A nanobody against a PqqD family protein

The starting design was a 121-residue nanobody set against a PqqD family protein from Bacillota. Its CDR2 ran alongside a target strand and reached onto the neighbouring helices, while CDR1 and CDR3 met an acidic helical face. Every effect below came from comparing predicted complexes, so structures and outcomes alike are computed, not measured.

Target sequence: MYKLNSNFKVDYVGSQIYLRSNSSINGQAVLLNESSQLIVKLLEIGADINQLAQALAKEYALELQDAKSDILDFVQELMEAGLVEALD

Starting nanobody sequence: QVQLQESGGGLVQAGGSLRLSCAASGRTFIPSAMGWYRQAPGKERELVATISRSDLIIYADSVRGRFTIARDNAKNTVYLQMNSLNPEDTAVYYCNAKDRDDETGIITAYWGQGTQVTVSS

Residues are numbered sequentially along each chain, not by an antibody scheme. Binder Ile57, Tyr59 and Asp61 paired backbone to backbone with target Asn33, Leu31 and Ala29. Binder Arg53, Lys98 and Arg100 formed salt bridges to the target's Asp70, Asp73, Glu77 and Glu80. Each round changed the parent, meaning the best design up to that point, and was judged against it.

The first round made Leu56Phe in CDR2, where the leucine lay against target Ser35, Ser36, Leu56 and Phe74. The modelled interface improved, and this became the parent. Phenylalanine kept the same neighbours, and its larger ring probably filled the space between the helices better. Elsewhere, binder Ala33 and Ile58 gained contact with target Glu77, though some hydrogen bonds were lost.

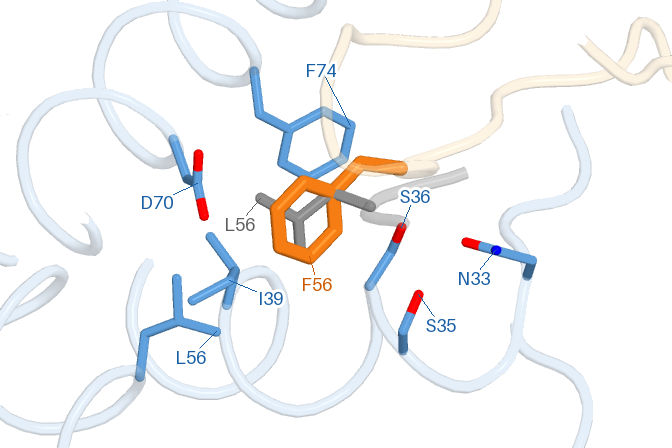
Leu56Phe near target Ser35, Ser36, Leu56 and Phe74, with the old side chain gray, the new one orange and target residues blue. Dashes in these pictures mark polar contacts in a single prediction; some don't hold up in repeat predictions, and the text doesn't count them.

Round two tried Ser32Arg in CDR1, replacing a serine that rested on target Asp73. Predicted affinity fell sharply. The complex could not be placed with confidence, so there were no reliable contacts to explain why.

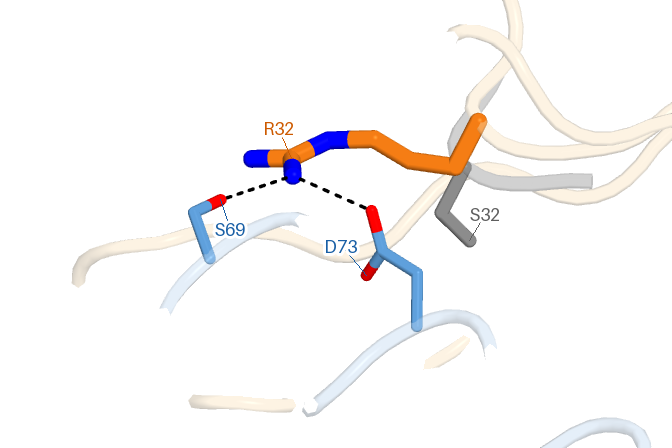
Ser32Arg with target Ser69 and Asp73.

Round three paired Arg53Lys with Ser54Gly. In this parent the arginine formed a salt bridge with target Asp73, and the serine hydrogen-bonded to target Asp70. The modelled interaction was essentially unchanged, and the parent stayed. Lysine kept the bridge, while glycine hardly reached Asp70. New contacts from binder Phe56 and Ile57 may have offset that loss.

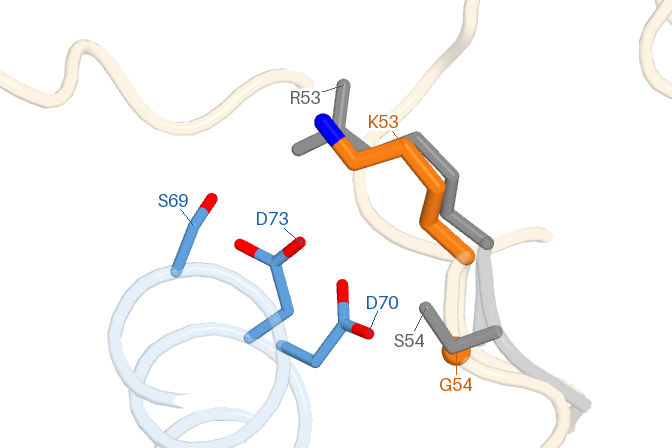
Arg53Lys and Ser54Gly with target Ser69, Asp70 and Asp73.

Phe56Met and Ile57Ser came together in round four. The ring sat among target Ser35, Ser36, Leu56 and Phe74, and the isoleucine held target Asn33 through packing and backbone hydrogen bonds. The pair was predicted to destabilize the complex. Methionine lost target Leu56 and picked up Asp70, and serine lost the bonds to Asn33. Either could have been responsible.

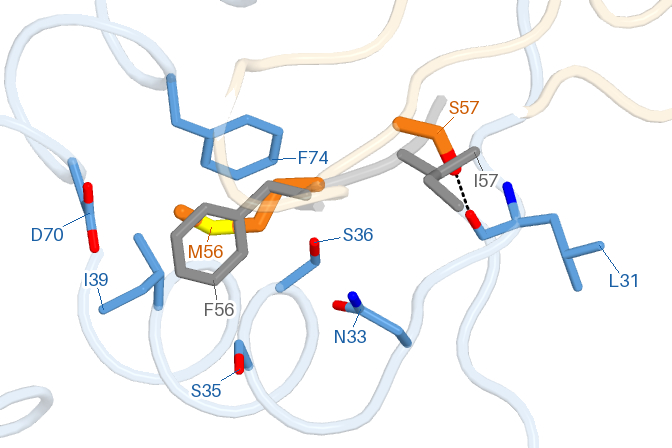
Phe56Met and Ile57Ser with target Asn33, Ser35, Ser36 and Phe74.

Round five made Ala33Val in CDR1, where alanine touched target Glu77. Predicted affinity held about level, and the change was not kept. Valine made the same contact, suggesting room for a little more bulk but no reward for it.

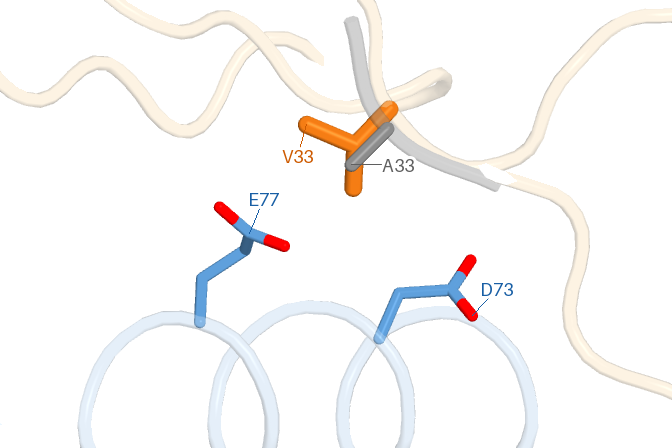
Ala33Val with target Asp73 and Glu77.

In round six, Ile107Leu altered a CDR3 residue that leaned on target Gln76. The modelled interface deteriorated badly, and no dependable binding arrangement emerged. Isoleucine's branching near the backbone may help shape the loop, but that remains a guess.

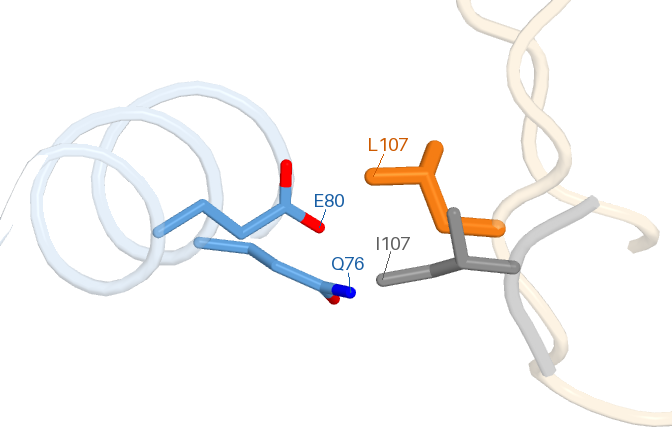
Ile107Leu with target Gln76 and Glu80.

Round seven tested Asp55Glu in CDR2, at a residue whose backbone hydrogen-bonded to target Asn33. It was predicted to boost binding greatly and was carried forward. Glutamate kept that bond and added none, while binder Asp102 lost a hydrogen bond to target Ser69. These contacts did not explain the gain, though the longer side chain may have suited the loop's shape.

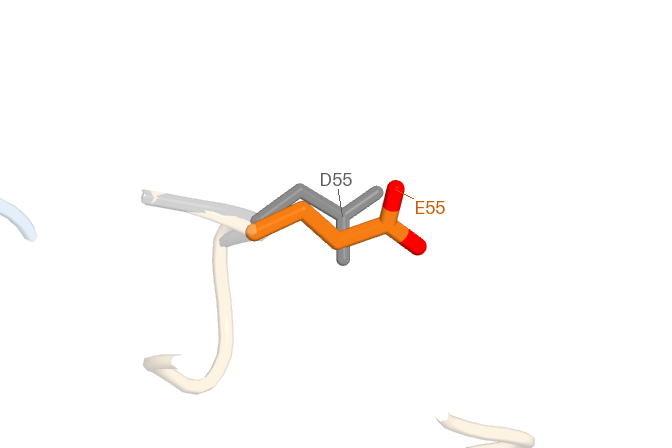
Asp55Glu, with no target residue close enough to be drawn.

Round eight was the reversal Phe56Leu. In the current parent, the ring touched target Ile39 as well as Ser35, Ser36, Leu56 and Phe74. The modelled interaction became much weaker. Leucine fell short of Ile39, and binder Arg53 lost its salt bridge. Hydrogen bonds returned at binder Ser32, Ser52 and Ser54, but apparently could not make up for a less well filled pocket.

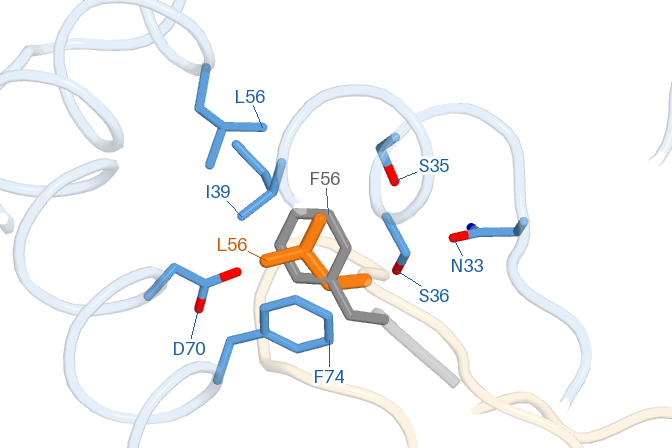
Phe56Leu with target Ser35, Ser36, Ile39, Leu56 and Phe74.

Round nine applied Ser32Arg to the Glu55 parent, whose serine still rested on target Asp73. Predicted affinity dropped steeply, and the change was discarded. Arginine formed a salt bridge with Asp73 and a hydrogen bond to target Ser69, while binder Arg53 lost its own bridge to Asp73. The two arginines may have competed, though that swap alone hardly accounts for so large a fall.

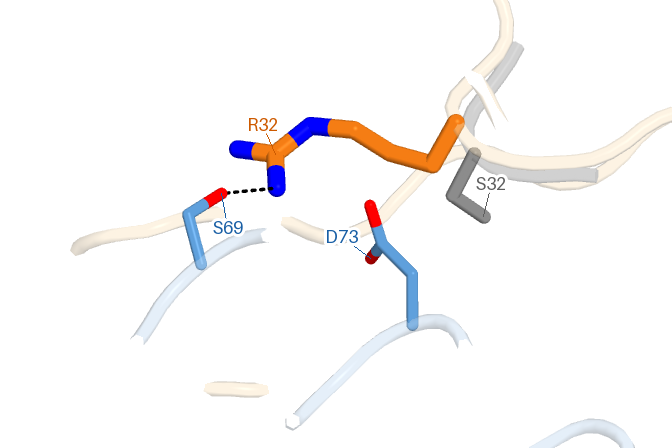
Ser32Arg beside target Ser69 and Asp73.

Round ten combined Ile58Phe and Tyr59Met. The isoleucine nestled among target Val30, Leu32, Phe74, Glu77 and Leu78, and the tyrosine lay on target Leu31 while pairing with its backbone. Together they were predicted to diminish binding severely. Phenylalanine lost Val30 and reached toward target Ala81 and Leu83, and methionine kept only the backbone bond. The ring may have fitted poorly, but the two effects could not be separated.

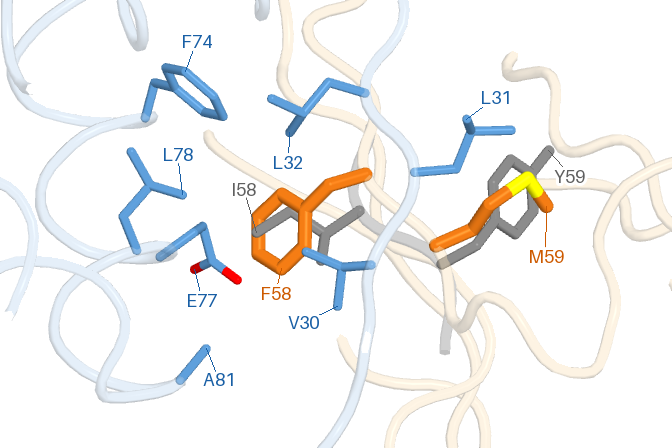
Ile58Phe and Tyr59Met with target Val30, Leu31, Leu32, Phe74, Leu78 and Ala81.

Round eleven tried Phe56Met alone, replacing the ring held by target Ser35, Ser36, Ile39, Leu56 and Phe74. The modelled interface deteriorated greatly. Methionine gave up Ser36 and Ile39 for target Asp70 and Ile71. Like leucine, it was greasy but probably lacked the broad shape this pocket suited.

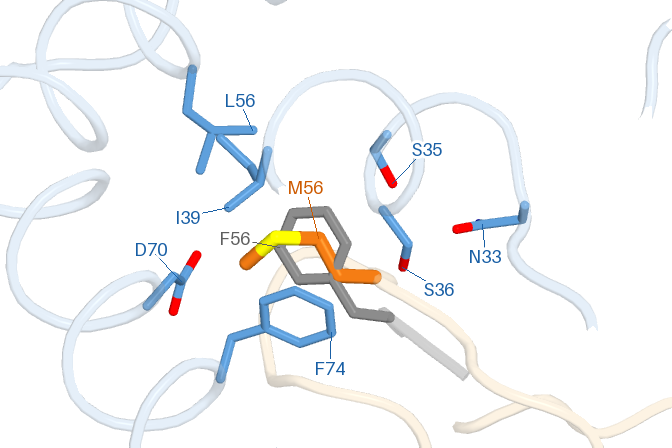
Phe56Met with target Ser35, Ser36, Ile39, Asp70 and Phe74.

Ala33Lys and Tyr59Arg made up round twelve, at residues touching target Glu77 and Leu31 respectively. They were predicted to destabilize the complex strongly, and the model found no trustworthy placement. A lysine near a glutamate looks attractive on paper, but either long, charged side chain might have been hard to accommodate.

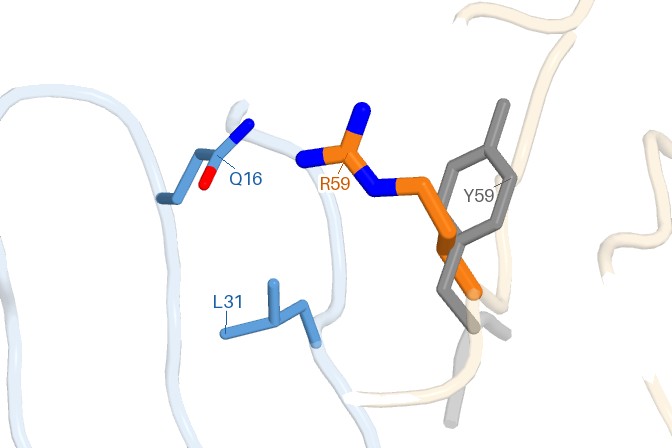
Tyr59Arg with target Gln16 and Leu31.

Round thirteen made Arg53Ile, replacing a salt-bridge partner of target Asp73. The modelled interaction grew far weaker. Isoleucine only grazed target Asp70 and Asp73. Since lysine had been tolerated in round three, a long, positive side chain was probably what this acidic patch required.

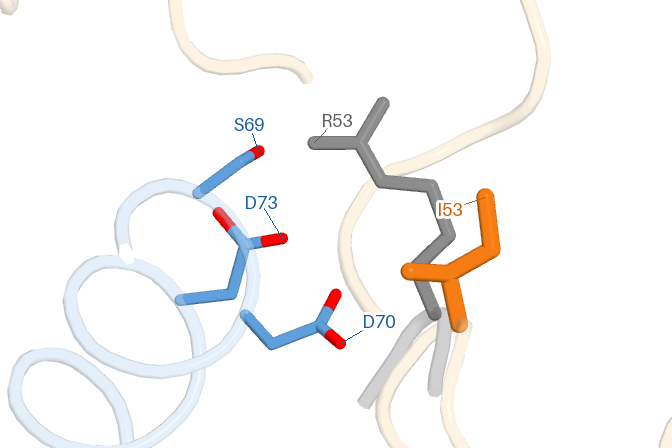
Arg53Ile with target Ser69, Asp70 and Asp73.

Round fourteen joined Ser32Pro to Thr50Leu. The serine contacted target Asp73, and the CDR2 threonine just brushed target Glu77. Predicted affinity plunged, with no credible geometry left to inspect. Proline might have distorted CDR1, or leucine might have crowded the glutamate.

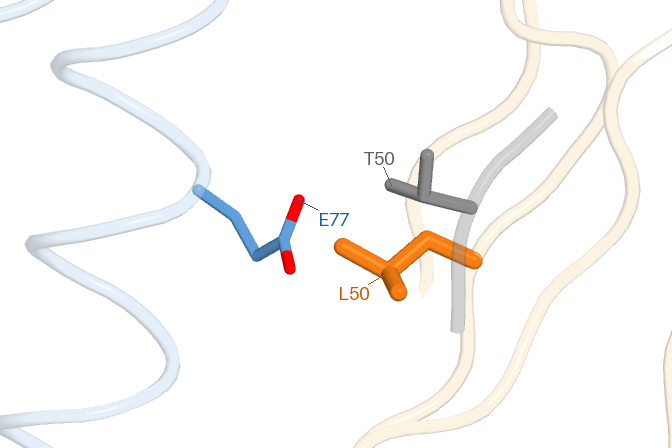
Thr50Leu with target Glu77.

Round fifteen tried Ile58Leu, at the residue set among target Val30, Leu32, Phe74, Glu77 and Leu78. The modelled interface deteriorated. Leucine lost Val30 and Glu77 and gained target Leu83. The two side chains are the same size, so the position of the branch probably mattered.

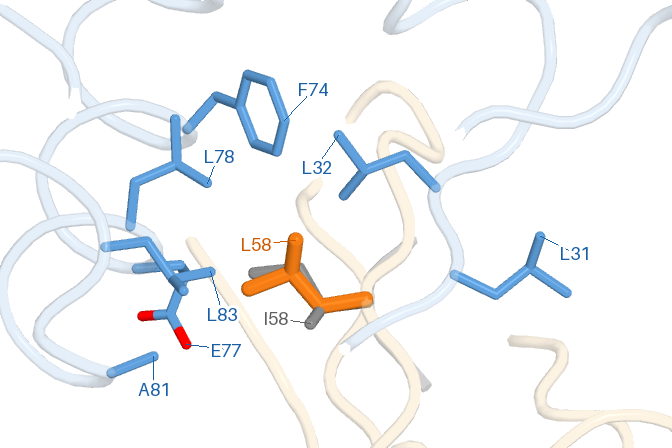
Ile58Leu with target Leu32, Phe74, Glu77, Leu78 and Leu83.

In round sixteen, Ser32Lys accompanied Ile58Trp, changing the serine on target Asp73 and the isoleucine between target Val30 and Leu78. The pair was predicted to diminish binding drastically, and the nanobody's position became uncertain. Tryptophan was plausibly too large, although the lysine could also have contributed.

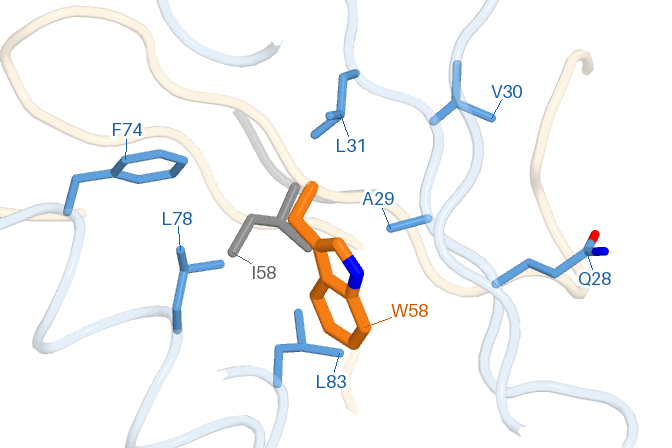
Ile58Trp with target Val30, Leu31, Phe74, Leu78 and Leu83.

Round seventeen made Ile58Tyr alone, in the largely hydrophobic site formed by target Val30, Leu32, Phe74, Glu77 and Leu78. Predicted affinity fell a long way, again without a reliable structure. Taken with the other replacements here, this suggested a site fitted closely to isoleucine and poorly to rings.

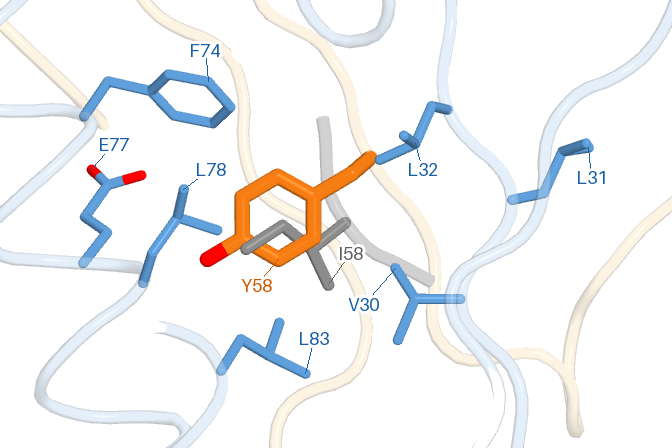
Ile58Tyr with target Val30, Leu32, Phe74, Glu77 and Leu78.

Round eighteen combined Ser32Arg with Tyr59Met, at the residues resting on target Asp73 and Leu31. The modelled interaction got stronger, and both changes entered the parent. Arginine bonded to target Ser69 and Asp73 as in round nine, again at the cost of binder Arg53's bridge. Methionine kept the backbone pairing with Leu31 but not the side-chain packing. Because Ser32Arg alone had fared much worse on the same parent, Met59 made the difference in this setting, for reasons the contacts did not reveal. It was never tested alone.

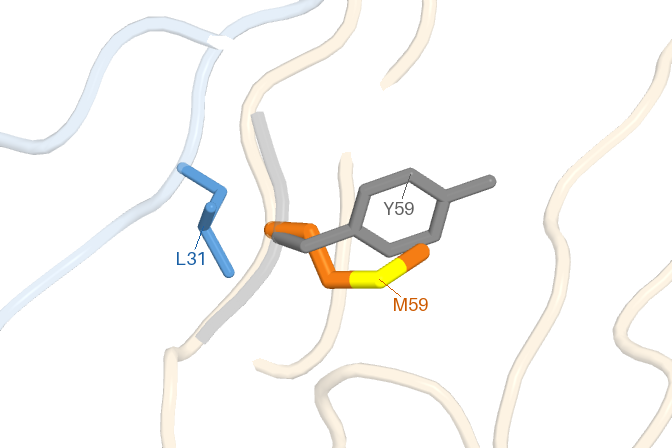
Tyr59Met with target Leu31.

Round nineteen made Ser54Thr, where serine both touched and hydrogen-bonded to target Asp70. The change was predicted to destabilize the complex and was dropped. Threonine stayed in contact but lost the bond. Glycine had also lacked that bond without an overall penalty, albeit alongside Lys53, so the extra methyl group may have been the greater problem.

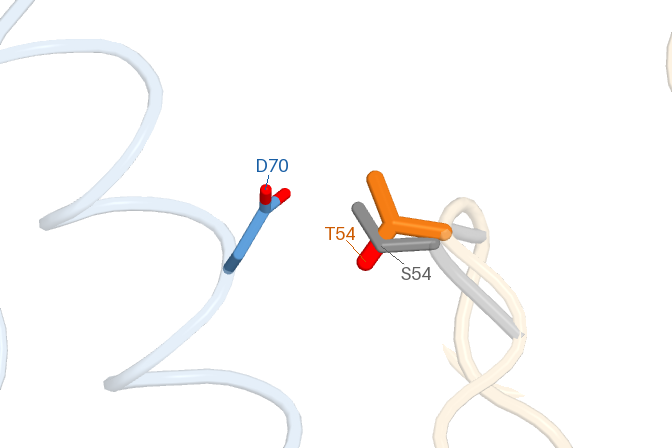
Ser54Thr with target Asp70.

The best design was the one from round eighteen, carrying Ser32Arg, Asp55Glu, Leu56Phe and Tyr59Met. Its interface was predicted with confidence and was much improved over the start.

Final nanobody sequence: QVQLQESGGGLVQAGGSLRLSCAASGRTFIPRAMGWYRQAPGKERELVATISRSEFIIMADSVRGRFTIARDNAKNTVYLQMNSLNPEDTAVYYCNAKDRDDETGIITAYWGQGTQVTVSS

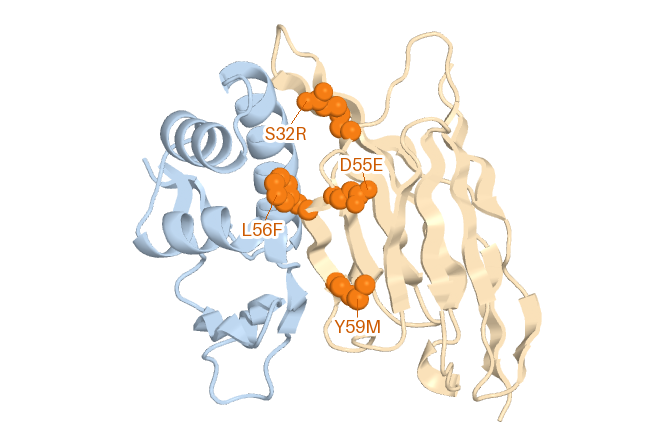
The whole final complex, with the target pale blue, the binder pale orange and side chains that differ from the start as orange spheres.

For this target, the predictions favor a CDR2 that fills two neighbouring sites with different shapes. Binder position 56 did best with phenylalanine against target Ile39, Leu56 and Phe74, and position 58 with isoleucine against target Val30, Leu32, Phe74 and Leu78. Around them, binder residues 57, 59 and 61 supplied backbone pairing to target Asn33, Leu31 and Ala29. Glutamate was preferred to aspartate at binder position 55, and small residues suited positions 33 and 54.

Facing the target's acidic helix, the predictions favor a positive side chain at binder position 53, with Ile107 retained against target Gln76. Binder Lys98 and Arg100, never varied, kept their salt bridges to target Glu77, Glu80 and Asp73. More positive charge was not reliably useful, since Arg32 helped only together with Met59. The changes they argue against are leucine or methionine at 56, leucine or a ring at 58, isoleucine at 53, threonine at 54 and leucine at 107.